# Design review: a minibinder against endoribonuclease YbeY

The target was endoribonuclease YbeY from Candidatus Liptonbacteria, or possibly one domain of it. Its site combined exposed strands and neighboring helices and loops, with aromatic side chains set among charged ones.

Target sequence: MVKIYSLEKKFVKFEKEAKKVVKDILDFLLVEKADLEVFFVSDQEIKKINWKYRKKEKPTNILSFSPPHDFPEHYLKENIGEVYLAPDFILKEGGSIKKLLAHGILHLLGFDHKKKEEAKKMEKKEEEIVVALGF

Starting binder, 73 residues: SEDEDDEAALEAALEDPNISVRMKFLIVKVRREREEDPDDEEINAAYKDLVKAVKSGNLDKSEERLDAWKPKD

Predicted complex (target, then binder):
Amino acid sequence: MVKIYSLEKKFVKFEKEAKKVVKDILDFLLVEKADLEVFFVSDQEIKKINWKYRKKEKPTNILSFSPPHDFPEHYLKENIGEVYLAPDFILKEGGSIKKLLAHGILHLLGFDHKKKEEAKKMEKKEEEIVVALGF
Amino acid sequence: SEDEDDEAALEAALEDPNISVRMKFLIVKVRREREEDPDDEEINAAYKDLVKAVKSGNLDKSEERLDAWKPKD
């Protein structure tokens, strides 16, 4: 189940397309049972989240959170996480909400870019998604 | 009505600068889930628990659960 939320009315316009984009990404990746939540936030809201959890006092384009693996809850088995996006910041920097959704989803599915080999695999998969879905 | 009072409390919380952004999203999520499934007992119980926590100002347990989620790069 893919659910999209906004705190501010100006972001509600992104929710319908974002829901379709996320579903298309999961379908391309052959992920059939994934619960995912996307939250559209202001620059100031994502700055507060970035400070609280990463100790960085600045906006960012995207923040992702994985569910705690030590929670013994049935309904969290399929939950792959939460993604917070700052549309104003993304567009101001010339970025793509669709490409960032692909990046965030891959992170939640266990892709990583800390090591060089892992970064190549993740970048390749991101490119495959972008080409296949026409982002 | 009691439902109107509960909704007013949640609306006030959404405007409260002392309530965290992620807690505000929990409020938005639970309200929307209740609108989509008004007869679901588990959703209604979560809604009432959230209203009680907001009205009492005791959000510590909810914040601890949110803080247990692991940030990704």

The binder met this site through helix 2, helix 4 and its C-terminal tail. All structures and outcomes described here were model predictions, not experimental results. Each design was made from, and compared with, the best one so far, called the template.

## The two contact helices

The first design combined V21→I and R32→Q in helix 2. V21 had rested against target E45, K48 and I49, while R32 had hydrogen-bonded to the target's I4 backbone, touched Y5 and formed a salt bridge with E15. For this pair, the predicted binding verdict was unfavorable. No reliable pose emerged. Losing the arginine's charge may have mattered, but neither swap was tested alone.

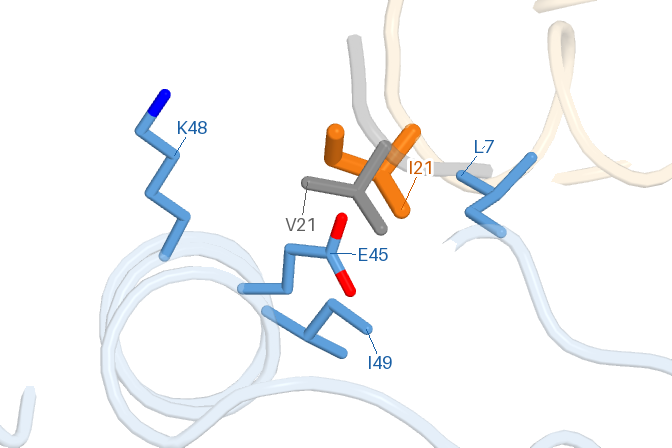
V21→I near target L7, E45, K48 and I49, with the old side chain gray, the new one orange and target residues blue. The close-ups each come from a single predicted structure, whose polar contacts are dashed; a bond that most other predictions lack is treated as absent in the text.

K24→R changed a helix 2 lysine that lay against target L7. In predicted binding, the swap left the binder inferior to the template. Its placement was uncertain. Since the charge was retained, arginine's broader tip may have been the difficulty.

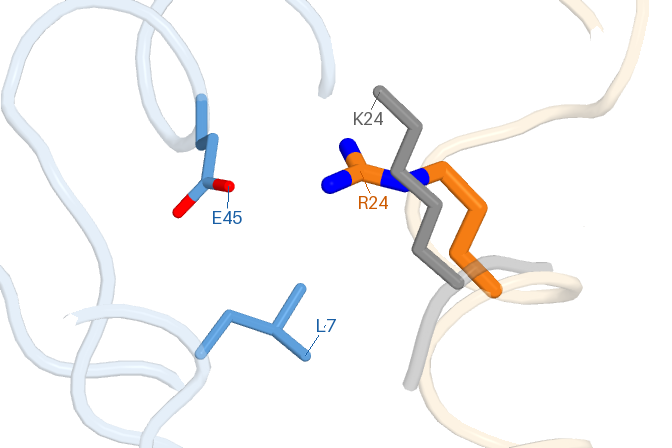
K24→R beside target L7 and E45.

In helix 4, E63→Y replaced a glutamate that formed a salt bridge with target K52. With this swap, engagement was expected to be impaired. The complex could not be modelled with confidence, though an uncharged tyrosine would presumably have forfeited that bridge.

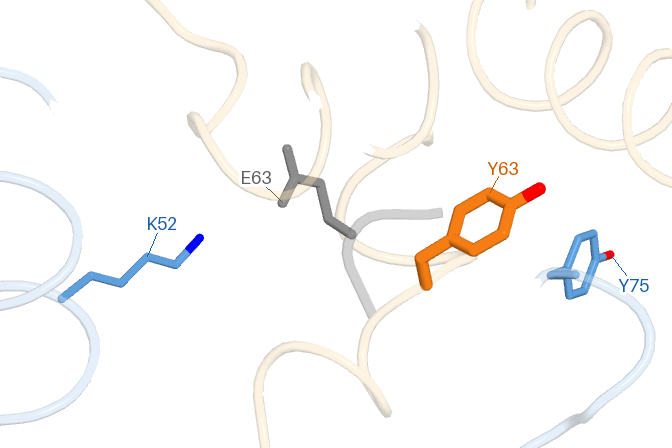
E63→Y with target K52 and Y75.

D67→P altered another partner of target K52, one that also touched and hydrogen-bonded to target Y53. Here the computed verdict was strongly unfavorable, and no dependable pose was found. Proline could supply neither polar interaction and, lacking a backbone NH, may also have distorted helix 4.

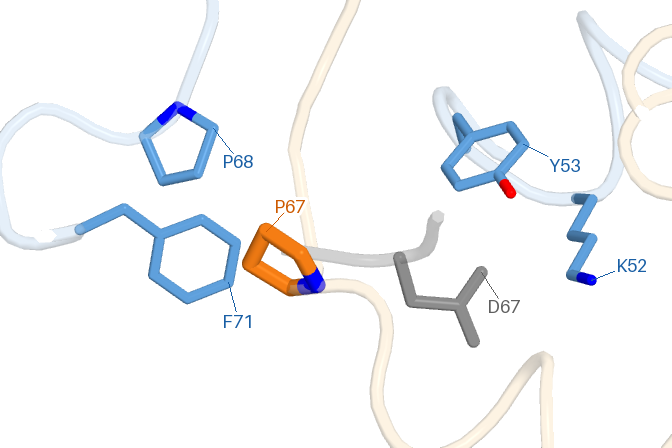
D67→P laid onto the template's pose, near target K52, Y53, P68 and F71.

## The tail beside the target strand

K72→V changed a tail residue that touched target S64 and shared a backbone hydrogen bond with it. The swap made the binder superior to the template in modelled binding. Valine kept those contacts, added a backbone hydrogen bond to target R54, and nestled against target F65, S66 and H107. A compact, branched side chain probably suited this strand-like pairing. The design became the template.

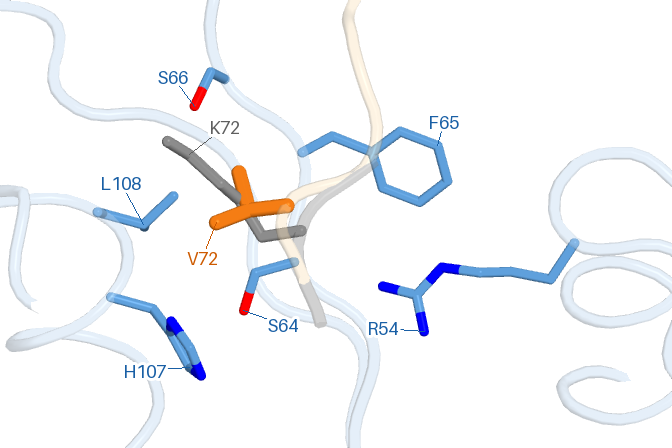
K72→V among target R54, S64, F65, S66 and H107.

## The face of helix 2

F25→Q and V28→Y came together. F25 had spread across target Y5, S6, L7, F39, V41 and Y84, whereas V28 had only grazed the first three. With both swaps, predicted engagement was severely impaired, and the binder had no trustworthy placement. A polar amide on a largely nonpolar patch, or crowding by tyrosine, could have been responsible.

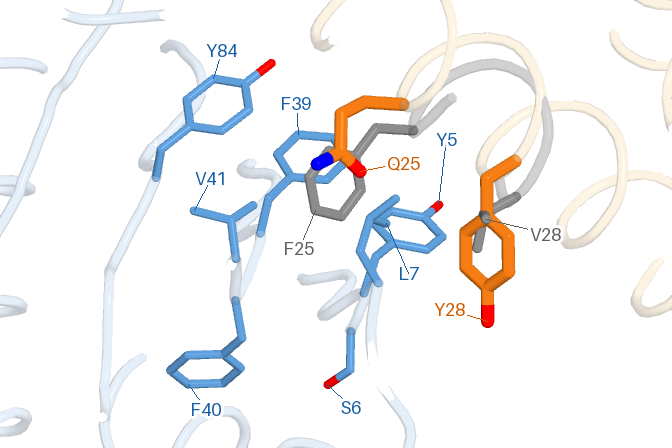
F25→Q and V28→Y facing target Y5, L7, F39, V41 and Y84.

V21→T put a hydroxyl where valine had met target E45, K48 and I49. The modelled binding verdict was unfavorable. Threonine retained E45 and I49 but lost K48. Elsewhere, binder R32 lost its bridge to target E15, while binder R65 gained one to target E73 and binder D67 touched target Y53. These mixed changes suggested an effect on how the whole binder sat.

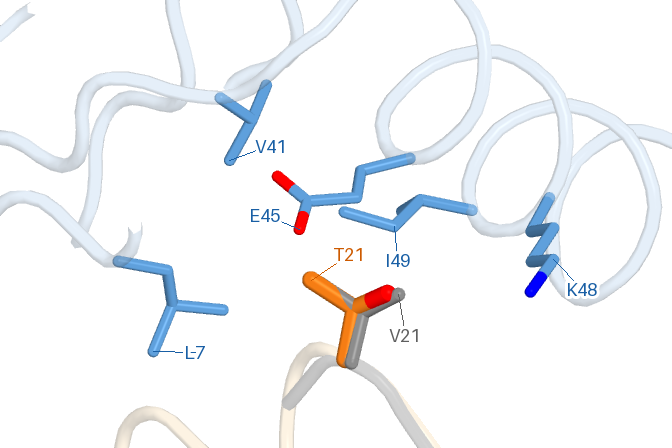
V21→T near target E45, K48 and I49.

## The tail and the surface around target F65

D73→N removed the side-chain charge of the binder's terminal residue, which in this template formed a salt bridge with target R54. For binding, the swap was predicted to leave the design on par with the template. N73 made backbone hydrogen bonds to target H107 and H113, while binder V72 drew away from target F65 and S66. Gains and losses may have cancelled, and the swap was not kept.

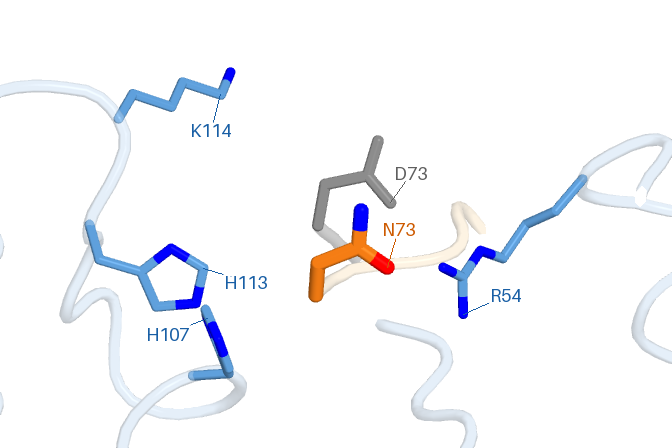
D73→N with target R54, H107, H113 and K114.

R22→V shortened a helix 2 arginine that lay against target I49, Y53, F65 and Y84, hydrogen-bonded to both tyrosines and paired with target E82. Once the binder took on valine, engagement was expected to suffer greatly. No credible pose resulted, probably because valine had neither the reach nor the polar groups for that network.

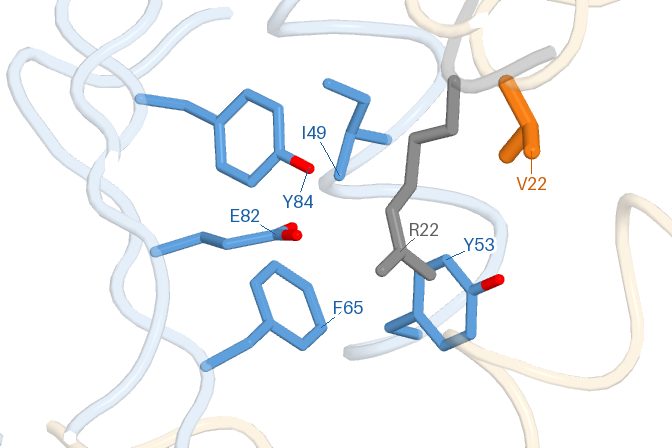
R22→V among target I49, Y53, F65, E82 and Y84.

V72→A trimmed the tail valine that touched target S64, F65, S66 and H107. The predicted verdict on this swap was unfavorable. Alanine kept the backbone pairing with S64 but packed only against H107 and lost the bond to target R54. New contacts from binder D67 and D73 apparently did not compensate, suggesting that valine's nonpolar bulk had been useful.

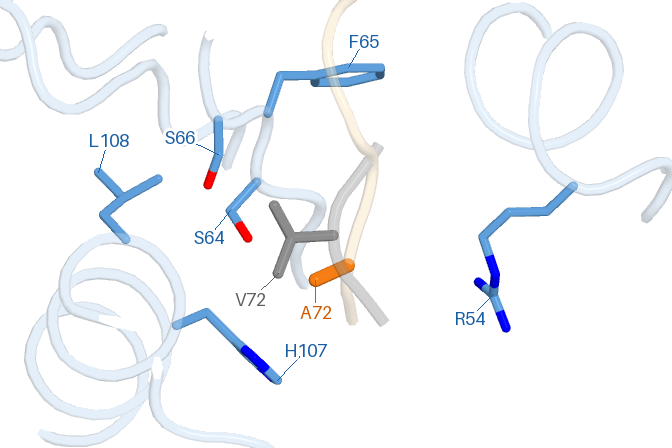
V72→A beside target R54, S64, F65, S66 and H107.

K70→R changed a residue held to target S66 by a backbone hydrogen bond. In computed binding, the design stood level with the template. Arginine kept that bond and added others to target H69 and the P67 backbone, but the binder lost salt bridges to target K3 and R54. The exchange seemed to bring no net benefit, and lysine stayed.

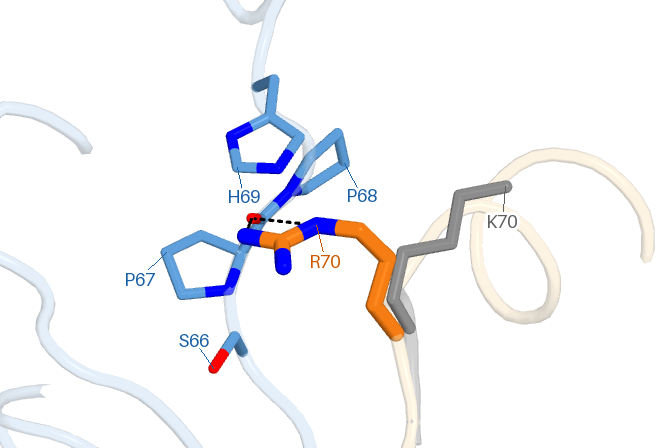
K70→R along target S66, P67, P68 and H69.

P71→L replaced a tail proline whose only partner was target F65. With leucine, engagement was predicted to be enhanced. The side chain reached target Y53, R54 and L63 as well as F65. Fuller coverage of this patch probably outweighed the loss of binder V72's contact with F65 and binder D73's bridge to R54. This design, carrying L71 and V72, became the template.

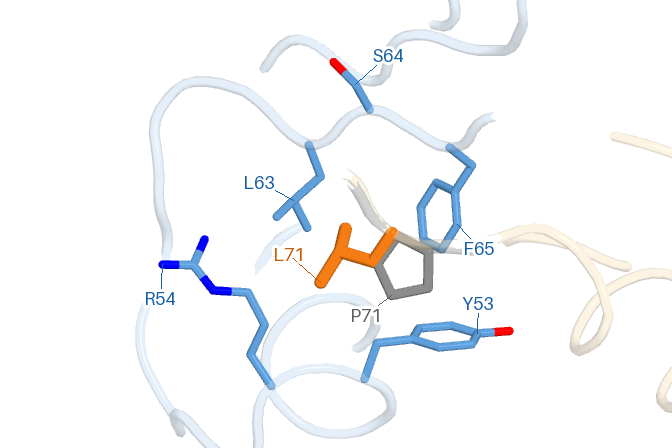
P71→L facing target Y53, R54, L63 and F65.

W69→M exchanged a tail tryptophan that spanned target F65, S66, P67, P68, N79, G81 and E82. The computed binding verdict was unfavorable. Methionine picked up target F71 but lost P68, N79 and G81, and binder A68 also parted from P68. A flexible chain was probably a poor substitute for the broad, flat ring.

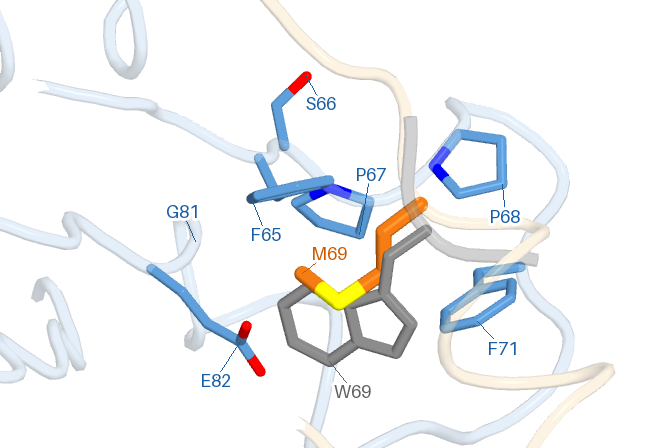
W69→M against target F65, P67, P68, F71, G81 and E82.

## Paired positions across the helices and tail

F25→A was paired with D73→N. F25 had covered the target patch that included Y5, L7, F39 and Y84, and D73 now made backbone hydrogen bonds to target H107 and H113. Together the swaps made the binder far inferior to the template in predicted binding. No reliable pose was obtained. D73→N had been neutral earlier, which cast suspicion on removing the ring in this setting, but the template had since changed.

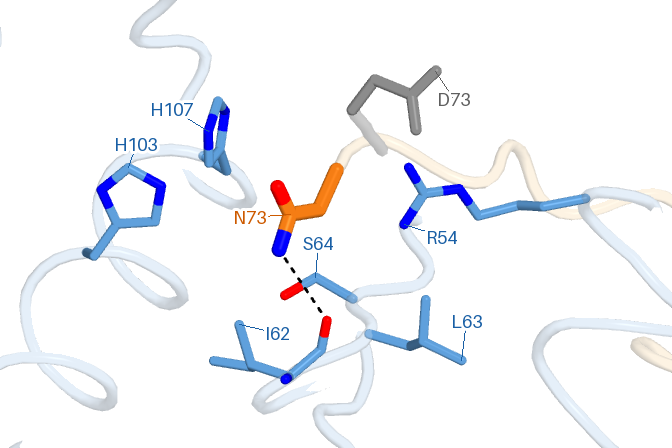
D73→N near target R54, L63, S64, H103 and H107.

Another design joined W69→M with D73→N, altering both the ring that lay along target F65 to P68 and the residue bonded to target H107 and H113. Its engagement was expected to be greatly impaired. N73 kept those bonds, but M69 lost target P68 and N79, and helix 2 lost contacts with target K3, Y5 and L7. The contacts did not clearly explain why this fared so much worse than methionine alone.

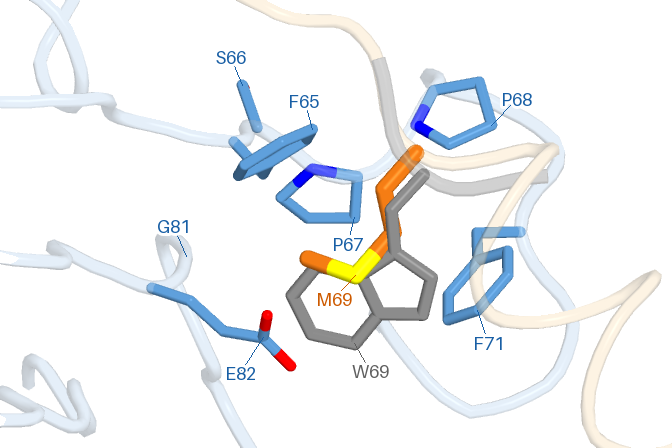
W69→M beside target F65, S66, P67, F71, G81 and E82.

A68→Q was also tried with W69→M. Both original residues had touched target P68, the alanine from helix 4 and the tryptophan as part of its wider footprint. For this combination, the modelled verdict was strongly unfavorable. Q68 only brushed target P68 and F71, and M69 retained just F65, S66, P67 and E82. Glutamine may have compounded the loss of coverage on this target loop.

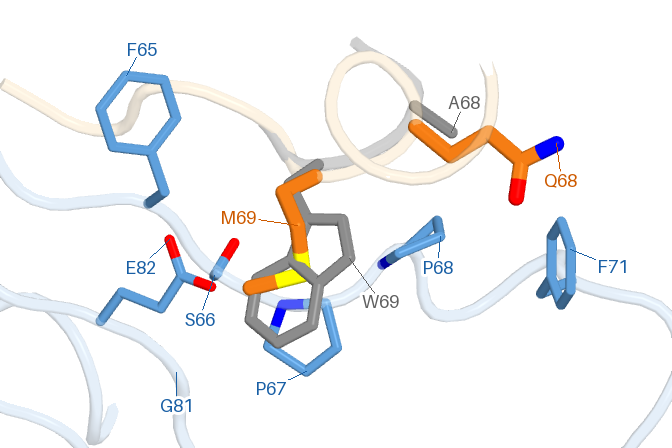
A68→Q and W69→M with target F65, S66, P67, P68, F71 and E82.

V21→T and F25→A were combined in helix 2, where valine had touched target E45, K48 and I49, and phenylalanine had covered target Y5, S6, L7, F39, V41 and Y84. In predicted binding, the pair made the binder far superior to the template. T21 lay against E45 and I49 and hydrogen-bonded to the E45 backbone, while A25 touched only F39 and Y84. Binder P17 gained a backbone hydrogen bond to target K48, and binder V28 met target L7, although binder K24 left L7 and sat near the like charge of K48.

The smaller residue at 25 may have let the helix settle where threonine could use its hydroxyl. That remained an inference: each swap had appeared in a poorer design, and the contacts did not fully explain so large a gain. Both swaps were kept.

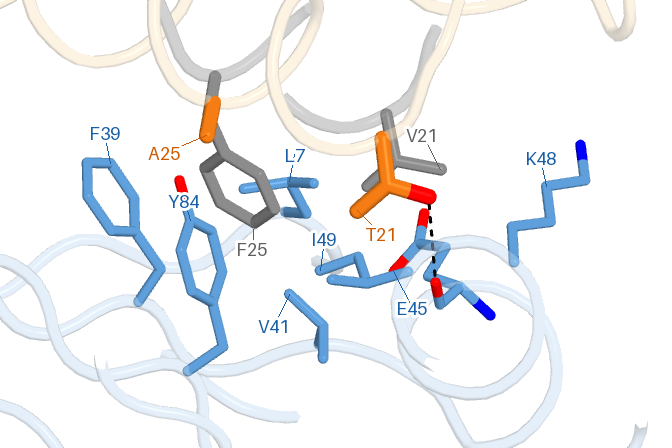
V21→T and F25→A facing target F39, E45, K48, I49 and Y84.

## The whole interface

The best design carried V21→T, F25→A, P71→L and K72→V. It was predicted to bind far better than the starting binder, with a confidently modelled interface.

Final sequence: SEDEDDEAALEAALEDPNISTRMKALIVKVRREREEDPDDEEINAAYKDLVKAVKSGNLDKSEERLDAWKLVD

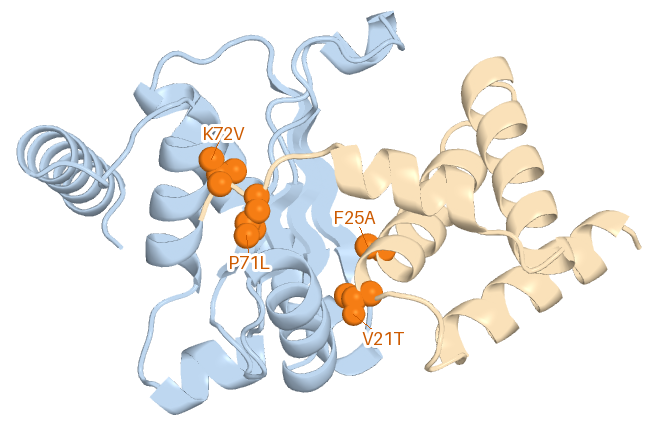
The final complex, with the target pale blue, the binder pale orange and the side chains changed from the start as orange spheres.

The predictions favored a binder that held this target through both its helices and its tail. In helix 2, they favored arginine at 22, reaching target Y53, E82 and Y84, and threonine at 21 with alanine at 25, taken as a pair. In helix 4, they favored acidic residues at 63 and 67 opposite target K52. The tail did best with a broad aromatic ring at 69, leucine at 71 and valine at 72, alongside backbone pairing with target S64 and S66. Binder positions 70 and 73 each tolerated a conservative swap made alone.

The predictions argued against shrinking binder R22, W69 or V72, and against arginine at 24, tyrosine at 63 or proline at 67. They also disfavored V21→I with R32→Q and F25→Q with V28→Y, and gave no support for using either T21 or A25 without the other.